A minibinder against a Bacteroidota four helix bundle

The side of a helical bundle poses a mixed chemical problem. Aromatic rings, small aliphatic groups and charged side chains lie close together, and a partner has to cover the nonpolar surface without stranding polar groups away from water. The target here is a four helix bundle protein from Bacteroidota, possibly one domain of a longer chain, and its partner is a helical minibinder of 69 residues.

Target sequence: MKHNFRELKVWQDAITLAKEVYLHSRQFPESEKYGLTSQVNRAVVSIASNIAEGSGRNTNKDFCNFLGIALGSAYEAETQLILAKEFGFLSEDSLNHLVEKLNSLEKKISNLQSRLRD

Starting binder sequence: DDEEEEYLENIVELFKLAMDFFDGLAAAGESGDDDADEIAEELYKEFKAKAEKIDVDEELSELMEEMVQ

Structure prediction before any mutation:
Amino acid sequence: MKHNFRELKVWQDAITLAKEVYLHSRQFPESEKYGLTSQVNRAVVSIASNIAEGSGRNTNKDFCNFLGIALGSAYEAETQLILAKEFGFLSEDSLNHLVEKLNSLEKKISNLQSRLRD
Amino acid sequence: DDEEEEYLENIVELFKLAMDFFDGLAAAGESGDDDADEIAEELYKEFKAKAEKIDVDEELSELMEEMVQ
């Protein structure tokens, strides 16, 4: 199998999540353009970026380290989405949908880390 | 194999440009500067100029460009 961070389910899921978060966050108030909107978009791009970069590293230890950074970015995005709901920028139904996908992604990242440590 | 590594590096570079853009927006907002919109436009122009030199698939390039608008 030749080329295959793009075939990693975890990376594909991170890209899909980034698009979904972008589509919701672009509806946040313009006053958040420099705040919560930019922060959450940065966080979800960081998840995909770190998965991709780690997959190109020479050792499983390095890959695990990048996956740890991706996981931290996932928790950051989750917190920012919760704040968006608390401020009224995001509906509770949308929050629940996005957080469910984010938690699924977090679990997949953690499972991949466990497999790499073996 | 070398082509796969180069393509991976290109994708990572594009993502880092997007994250640098968002970091720049956050910095502009924190300053409280009335120039934040002008700073954002300059950050966008810088992103565009650098991103267009990166060879990635069109769908990914379009996604990142849309997110930074």

All structures and binding changes described here are computed predictions, not measurements.

In the starting model, the binder's first helix runs along the target from F5 and R6, past V45, to S38 and Y34. Its second helix meets the target loop carrying Y34, and its third lies against target K19, Y22 and V45. Each variant is built from the working design, the best binder so far, and compared with it. Mutations are carried forward only when the prediction improves.

The first variant, E4N/A26W, changes both ends of helix 1. Binder E4 grazes target H3 and N4, while A26 only just reaches target Y34 and S38. The binder with E4N/A26W is predicted to match the working design. The tryptophan settles against target Q39 and the asparagine stays marginal. Elsewhere, binder Y7 gains contact with target F5, and binder D57 loses its salt bridge to target R6. These changes may offset one another, or each may matter little.

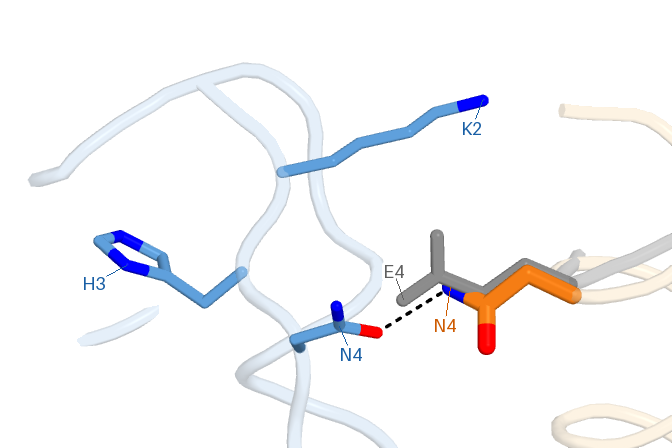
The E4N site beside target K2, H3 and N4, with the old side chain in gray, the new one in orange and target residues in blue. Only one of the repeated predictions is pictured each time, with dashes for its possible hydrogen bonds; the discussion ignores those that don't recur across predictions.

Y7D replaces a helix 1 tyrosine that rests against target R6. The mutation leaves the modelled interaction essentially unchanged. The aspartate forms a salt bridge with the same arginine, which suggests that a ring and a carboxylate are comparable partners for it.

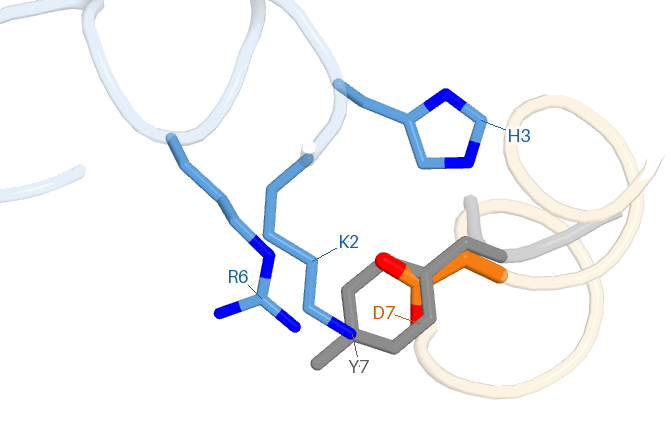
Y7D shown with target K2, H3 and R6.

E66A shortens a helix 3 glutamate that pairs with target R26, lies against target Y22 and shares a backbone hydrogen bond with it. The E66A form is expected to grip the target just as tightly. Alanine still touches Y22 but gives up both polar interactions. They apparently contribute little, as is common where water competes for the same groups.

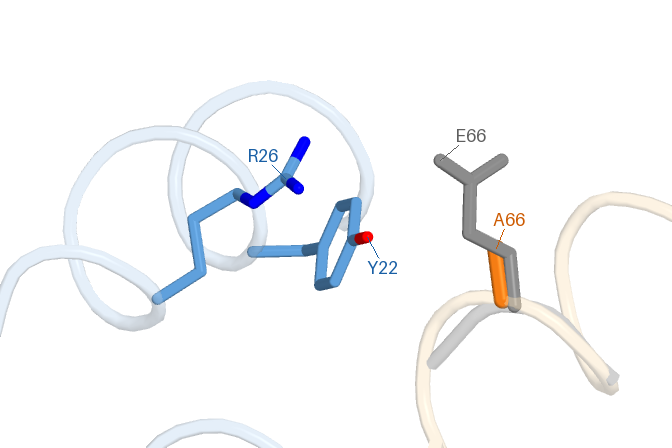
E66A beside target Y22 and R26.

L25F/A40E alters helix 1 at L25, which contacts target Y34 and S38, and helix 2 at A40, which also contacts Y34. Predicted binding worsens. The phenylalanine lies against target K33 and Y34, and the glutamate adds a salt bridge to K33 and a hydrogen bond to Y34. However, binder A36 and D37 lose their backbone hydrogen bonds with Y34, and A36 no longer rests on it. Larger side chains may unseat the target loop, although neither mutation can be blamed alone.

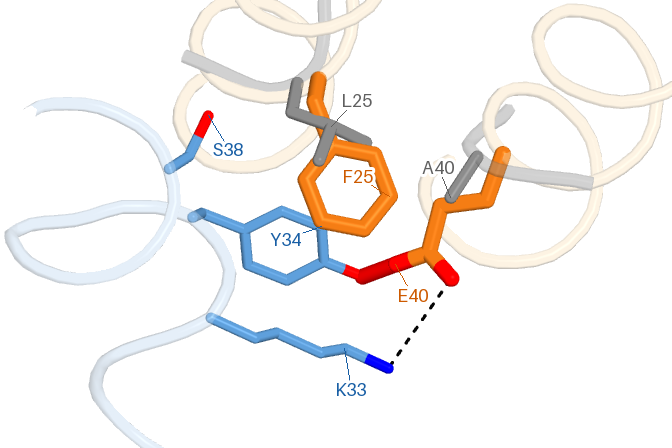
L25F/A40E with target K33, Y34 and S38.

F15Y/M67L changes a helix 1 phenylalanine surrounded by target W11, I15, V45, A48 and S49, along with a helix 3 methionine that meets target Y22, N41 and V45. In this variant, the computed interaction is greatly weakened. The binder cannot be placed reliably, so there are no new contacts to interpret. Burying a tyrosine hydroxyl and replacing a flexible chain with a branched one are both plausible costs.

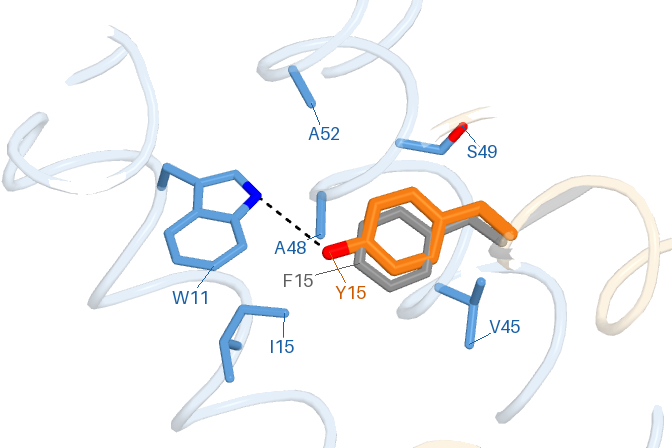
F15Y among target W11, I15, V45, A48, S49 and A52.

F22V/A40E trims the helix 1 ring that covers target S38, N41 and R42, and again replaces the alanine beside target Y34. This variant is predicted to be a far poorer binder than the working design. No trustworthy arrangement of the complex emerges. Since A40E accompanies a smaller loss when paired with L25F, removal of the broad aromatic surface is a reasonable suspect, but it is not tested alone.

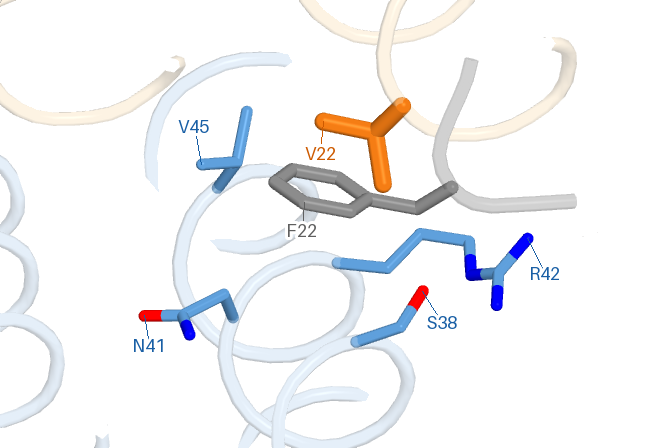
F22V facing target S38, N41, R42 and V45.

D37E lengthens a helix 2 aspartate that has both backbone and side-chain hydrogen bonds with target Y34. The binder with D37E equals the working design in the prediction. Only the backbone bond remains, so the side-chain bond appears dispensable.

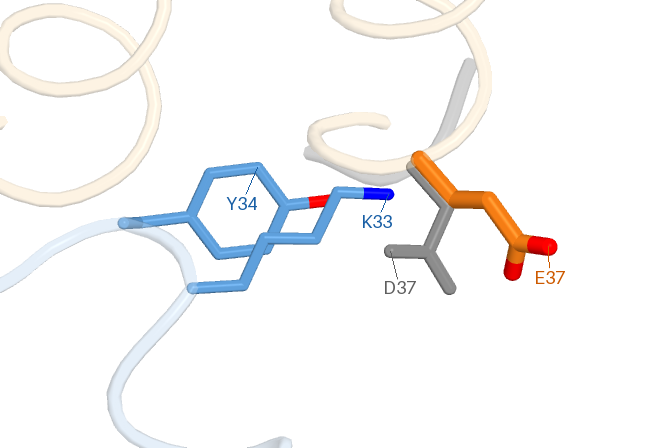
D37E near target K33 and Y34.

I11Q puts an amide in place of the helix 1 isoleucine that touches target F5. This mutation weakens the predicted interaction. Glutamine still touches F5, so the contacts alone do not explain the loss. A likely reason is that a polar amide pays more than a hydrocarbon to leave water for an aromatic surface.

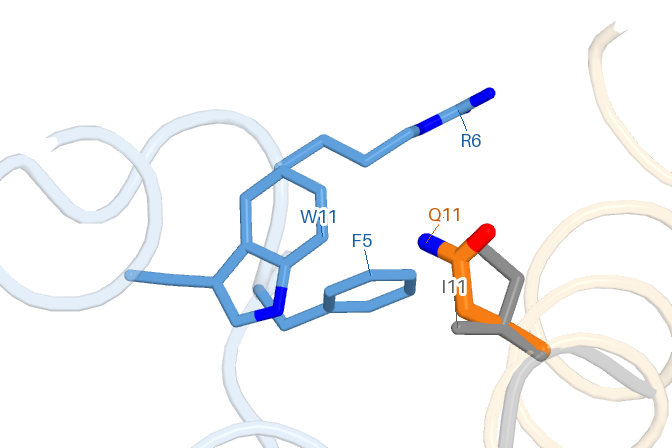
I11Q with target F5, R6 and W11.

M67W enlarges the helix 3 methionine lying against target Y22, N41 and V45. The M67W form is expected to grip the target far less tightly. The indole keeps Y22 and V45 and reaches target A18 and K19, but it leaves N41, and binder M64 loses its hold on V45. The rigid ring probably disturbs the seating of helix 3, showing that a wider reach need not mean a better fit.

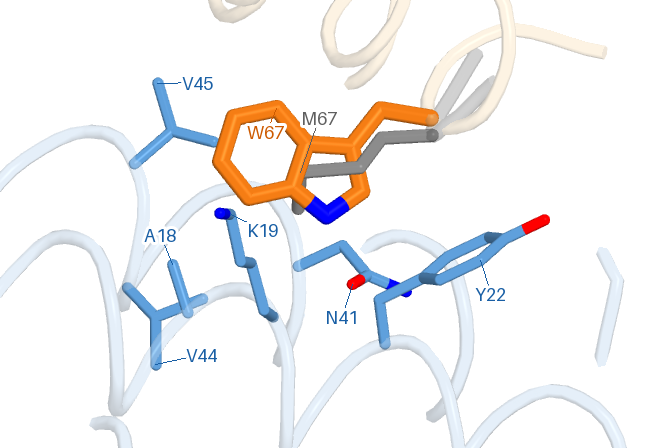
M67W among target A18, K19, Y22, N41, V44 and V45.

A36F/A40F places rings at two helix 2 alanines that touch target Y34, with A36 also making a backbone hydrogen bond to it. Modelled binding worsens. Binder F36 keeps the alanine's interactions, but F40 contacts target K33 instead of Y34, and binder D37 loses its hydrogen bonds to Y34. As in L25F/A40E, a larger residue at position 40 coincides with disrupted bonding to the loop, which hints that room is limited there.

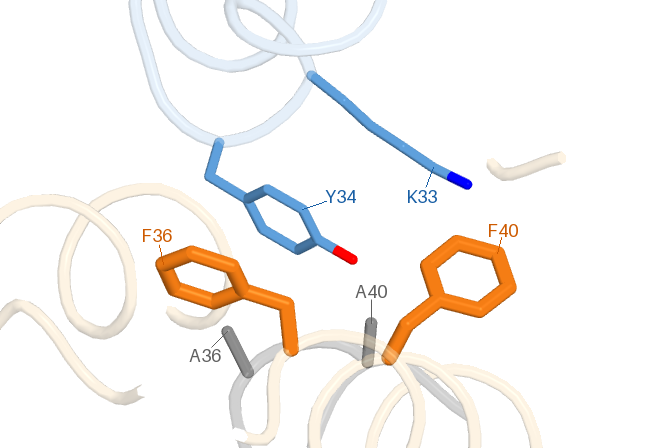
A36F/A40F beside target K33 and Y34.

E66Y/M67Y changes neighbors on helix 3, the glutamate that engages target Y22 and R26 and the methionine that meets target Y22, N41 and V45. In this variant, the predicted interaction is much weaker. Both tyrosines touch Y22, and binder Y67 retains V45, but the links to R26 and N41 disappear. So do the contact of binder M64 with V45 and the salt bridge from binder D57 to target R6. Because E66A is tolerated and M67W is not, the ring at position 67 is the likelier cause.

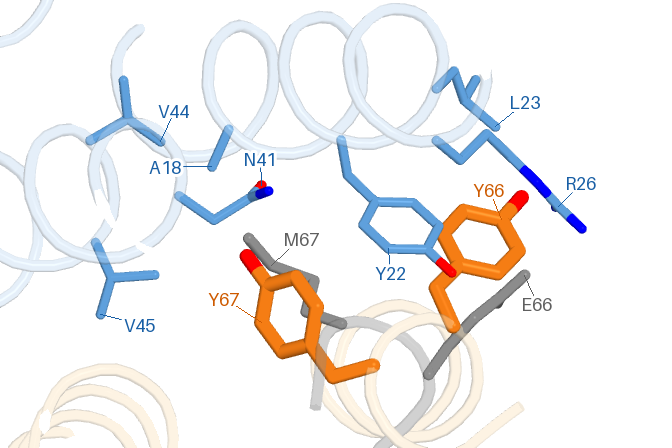
E66Y/M67Y with target A18, Y22, L23, R26, N41, V44 and V45.

V12R introduces a long, charged side chain where a helix 1 valine sits on target A52 and E53. The variant is computed to be a much worse binder than the working design. Arginine touches E53 without forming a salt bridge, the A52 contact is lost, and binder K16 no longer pairs with E53. The site seems to need a compact nonpolar group, despite the opposite charge nearby.

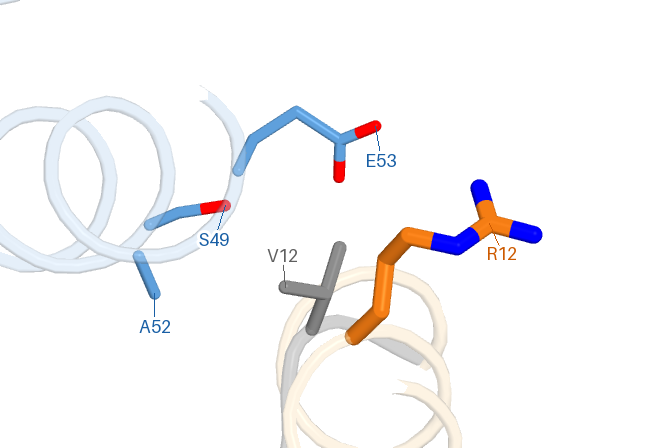
V12R facing target S49, A52 and E53.

M64A cuts back a helix 3 methionine that reaches target V45. The binder with M64A is predicted to underperform the working design. Alanine makes no lasting contact with the target, and a new contact between binder L60 and target W11 evidently does not compensate. The methionine's length probably helps to bury V45.

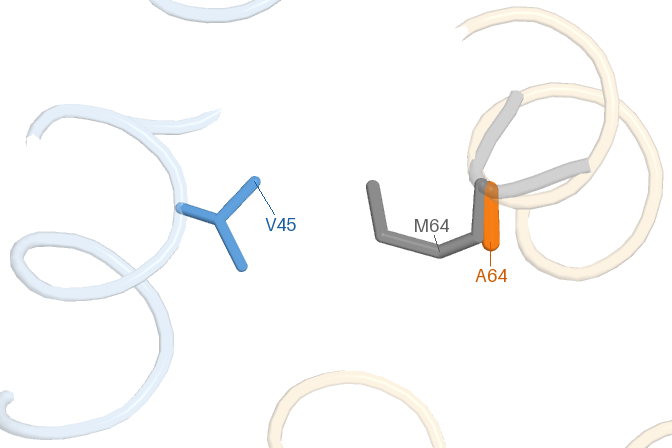
M64A and target V45.

F15L exchanges the helix 1 ring among target W11, I15, V45, A48 and S49 for a smaller aliphatic group. This mutation strengthens the predicted interaction. Leucine keeps V45, A48 and S49, while binder I11 and L60 now touch target W11. Binder L8 and I11 lose contact with target F5, and binder Y7 with target R6. A smaller residue that is still nonpolar may let the helix sit more comfortably, though the mixed contact changes do not settle the matter. F15L joins the working design.

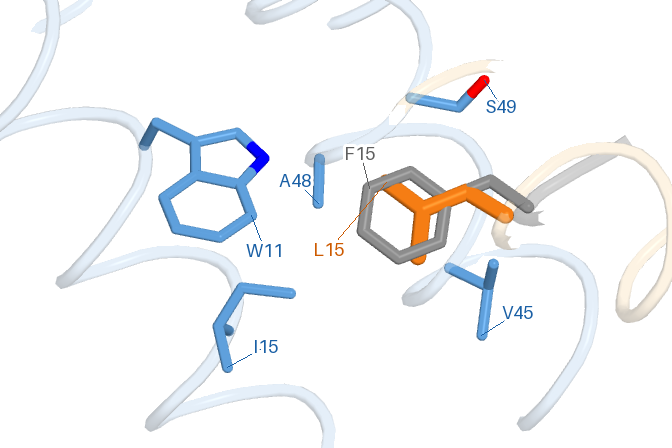
F15L among target W11, I15, V45, A48 and S49.

L25M, made on this background, replaces the helix 1 leucine touching target Y34 and S38. The L25M form is expected to hold the target about as tightly. Methionine contacts target K33 and Y34, and binder A28 also meets Y34. One medium-sized nonpolar chain seems to serve as well as another, and leucine stays.

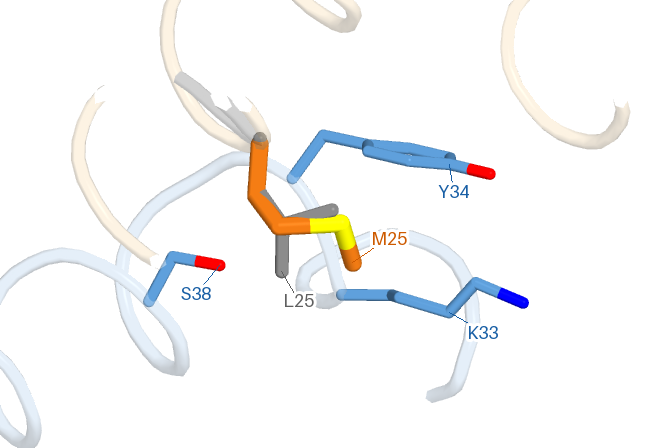
L25M with target K33, Y34 and S38.

A26I/A36E changes the helix 1 alanine that skims target Y34 and S38 and the helix 2 alanine that rests on Y34 and shares a backbone hydrogen bond with it. Predicted binding improves. Isoleucine lies against target S38 and Q39, binder L25 releases S38, and the glutamate preserves the interactions with Y34. Better filling of the space at position 26 is a plausible explanation, but tryptophan there also reaches Q39 without a gain in E4N/A26W, and the glutamate may contribute. Both mutations join F15L in the working design.

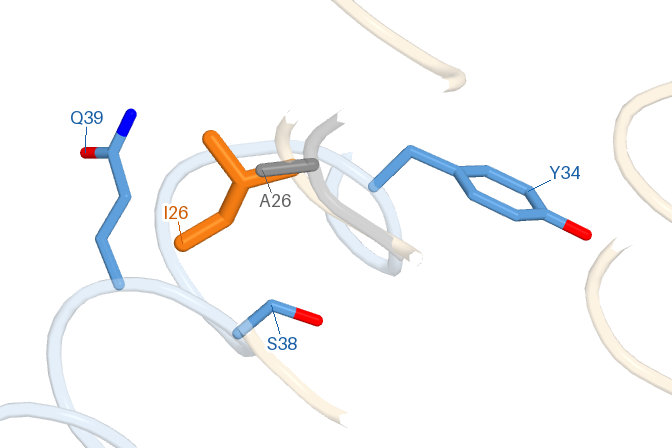
A26I beside target Y34, S38 and Q39.

I11V removes a carbon from the helix 1 isoleucine, which in the current model touches both target F5 and W11. In this variant, the computed interaction is preserved. Valine keeps F5 but not W11, and binder Y7 gains contact with F5. Taken with I11Q, this suggests that nonpolar character matters more here than exact size. Isoleucine is retained.

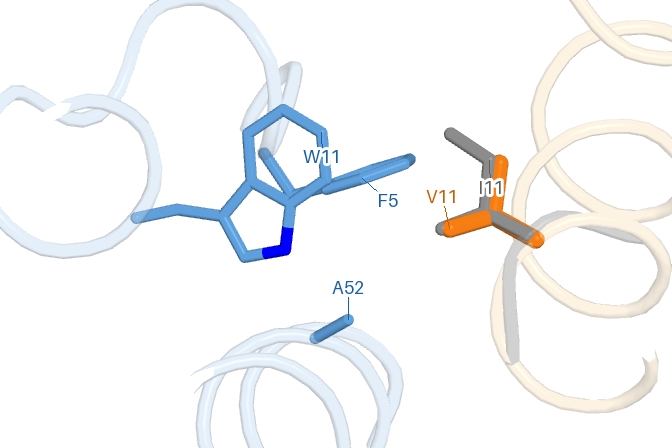
I11V with target F5, W11 and A52.

Y44F removes the hydroxyl from a helix 2 tyrosine that has no persistent contact with the target. The variant is predicted to be as good a binder as the working design. Phenylalanine likewise stays out of the interface, which probably accounts for the result, and the mutation is not kept.

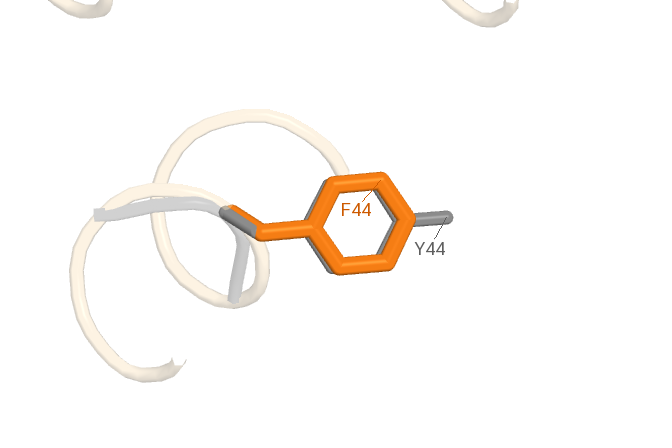
Y44F, with no target residue near enough to be drawn.

The best design overall is F15L/A26I/A36E. It is predicted to bind better than the starting sequence, and its interface is modelled with confidence.

Final binder sequence: DDEEEEYLENIVELLKLAMDFFDGLIAAGESGDDDEDEIAEELYKEFKAKAEKIDVDEELSELMEEMVQ

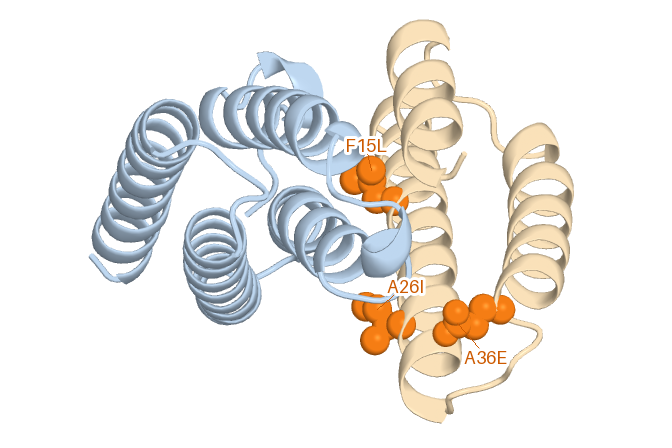
The final complex, with the target in pale blue, the binder in pale orange and the side chains that differ from the start as orange spheres.

The predictions favor a binder whose first helix presents a closely fitted nonpolar stripe. Binder L8 and a nonpolar residue at 11 cover target F5, a compact V12 meets target A52, and leucine is preferred to phenylalanine at 15, over target V45, A48 and S49. Binder M19, F22 and I26 continue the stripe past target R42 to S38 and Q39. Salt bridges from binder K16 to target E53 and from binder D23 to target R42 flank it, although these residues, like L8 and M19, are never varied. On helix 3, flexible methionines at 64 and 67 are favored around target V45. On helix 2, the preferred designs keep alanine at 40 and the backbone hydrogen bonds of positions 36 and 37 with target Y34.

Binder positions 7, 37, 44 and 66 tolerate the single substitutions tried. The predictions disfavor an amide at 11, arginine at 12, truncation at 64 and aromatic bulk at 67. Paired mutations also counsel caution with tyrosine at 15, leucine at 67, a small residue at 22 and a large one at 40. Across this site, they tend to reward nonpolar side chains of suitable size and shape more than additional salt bridges.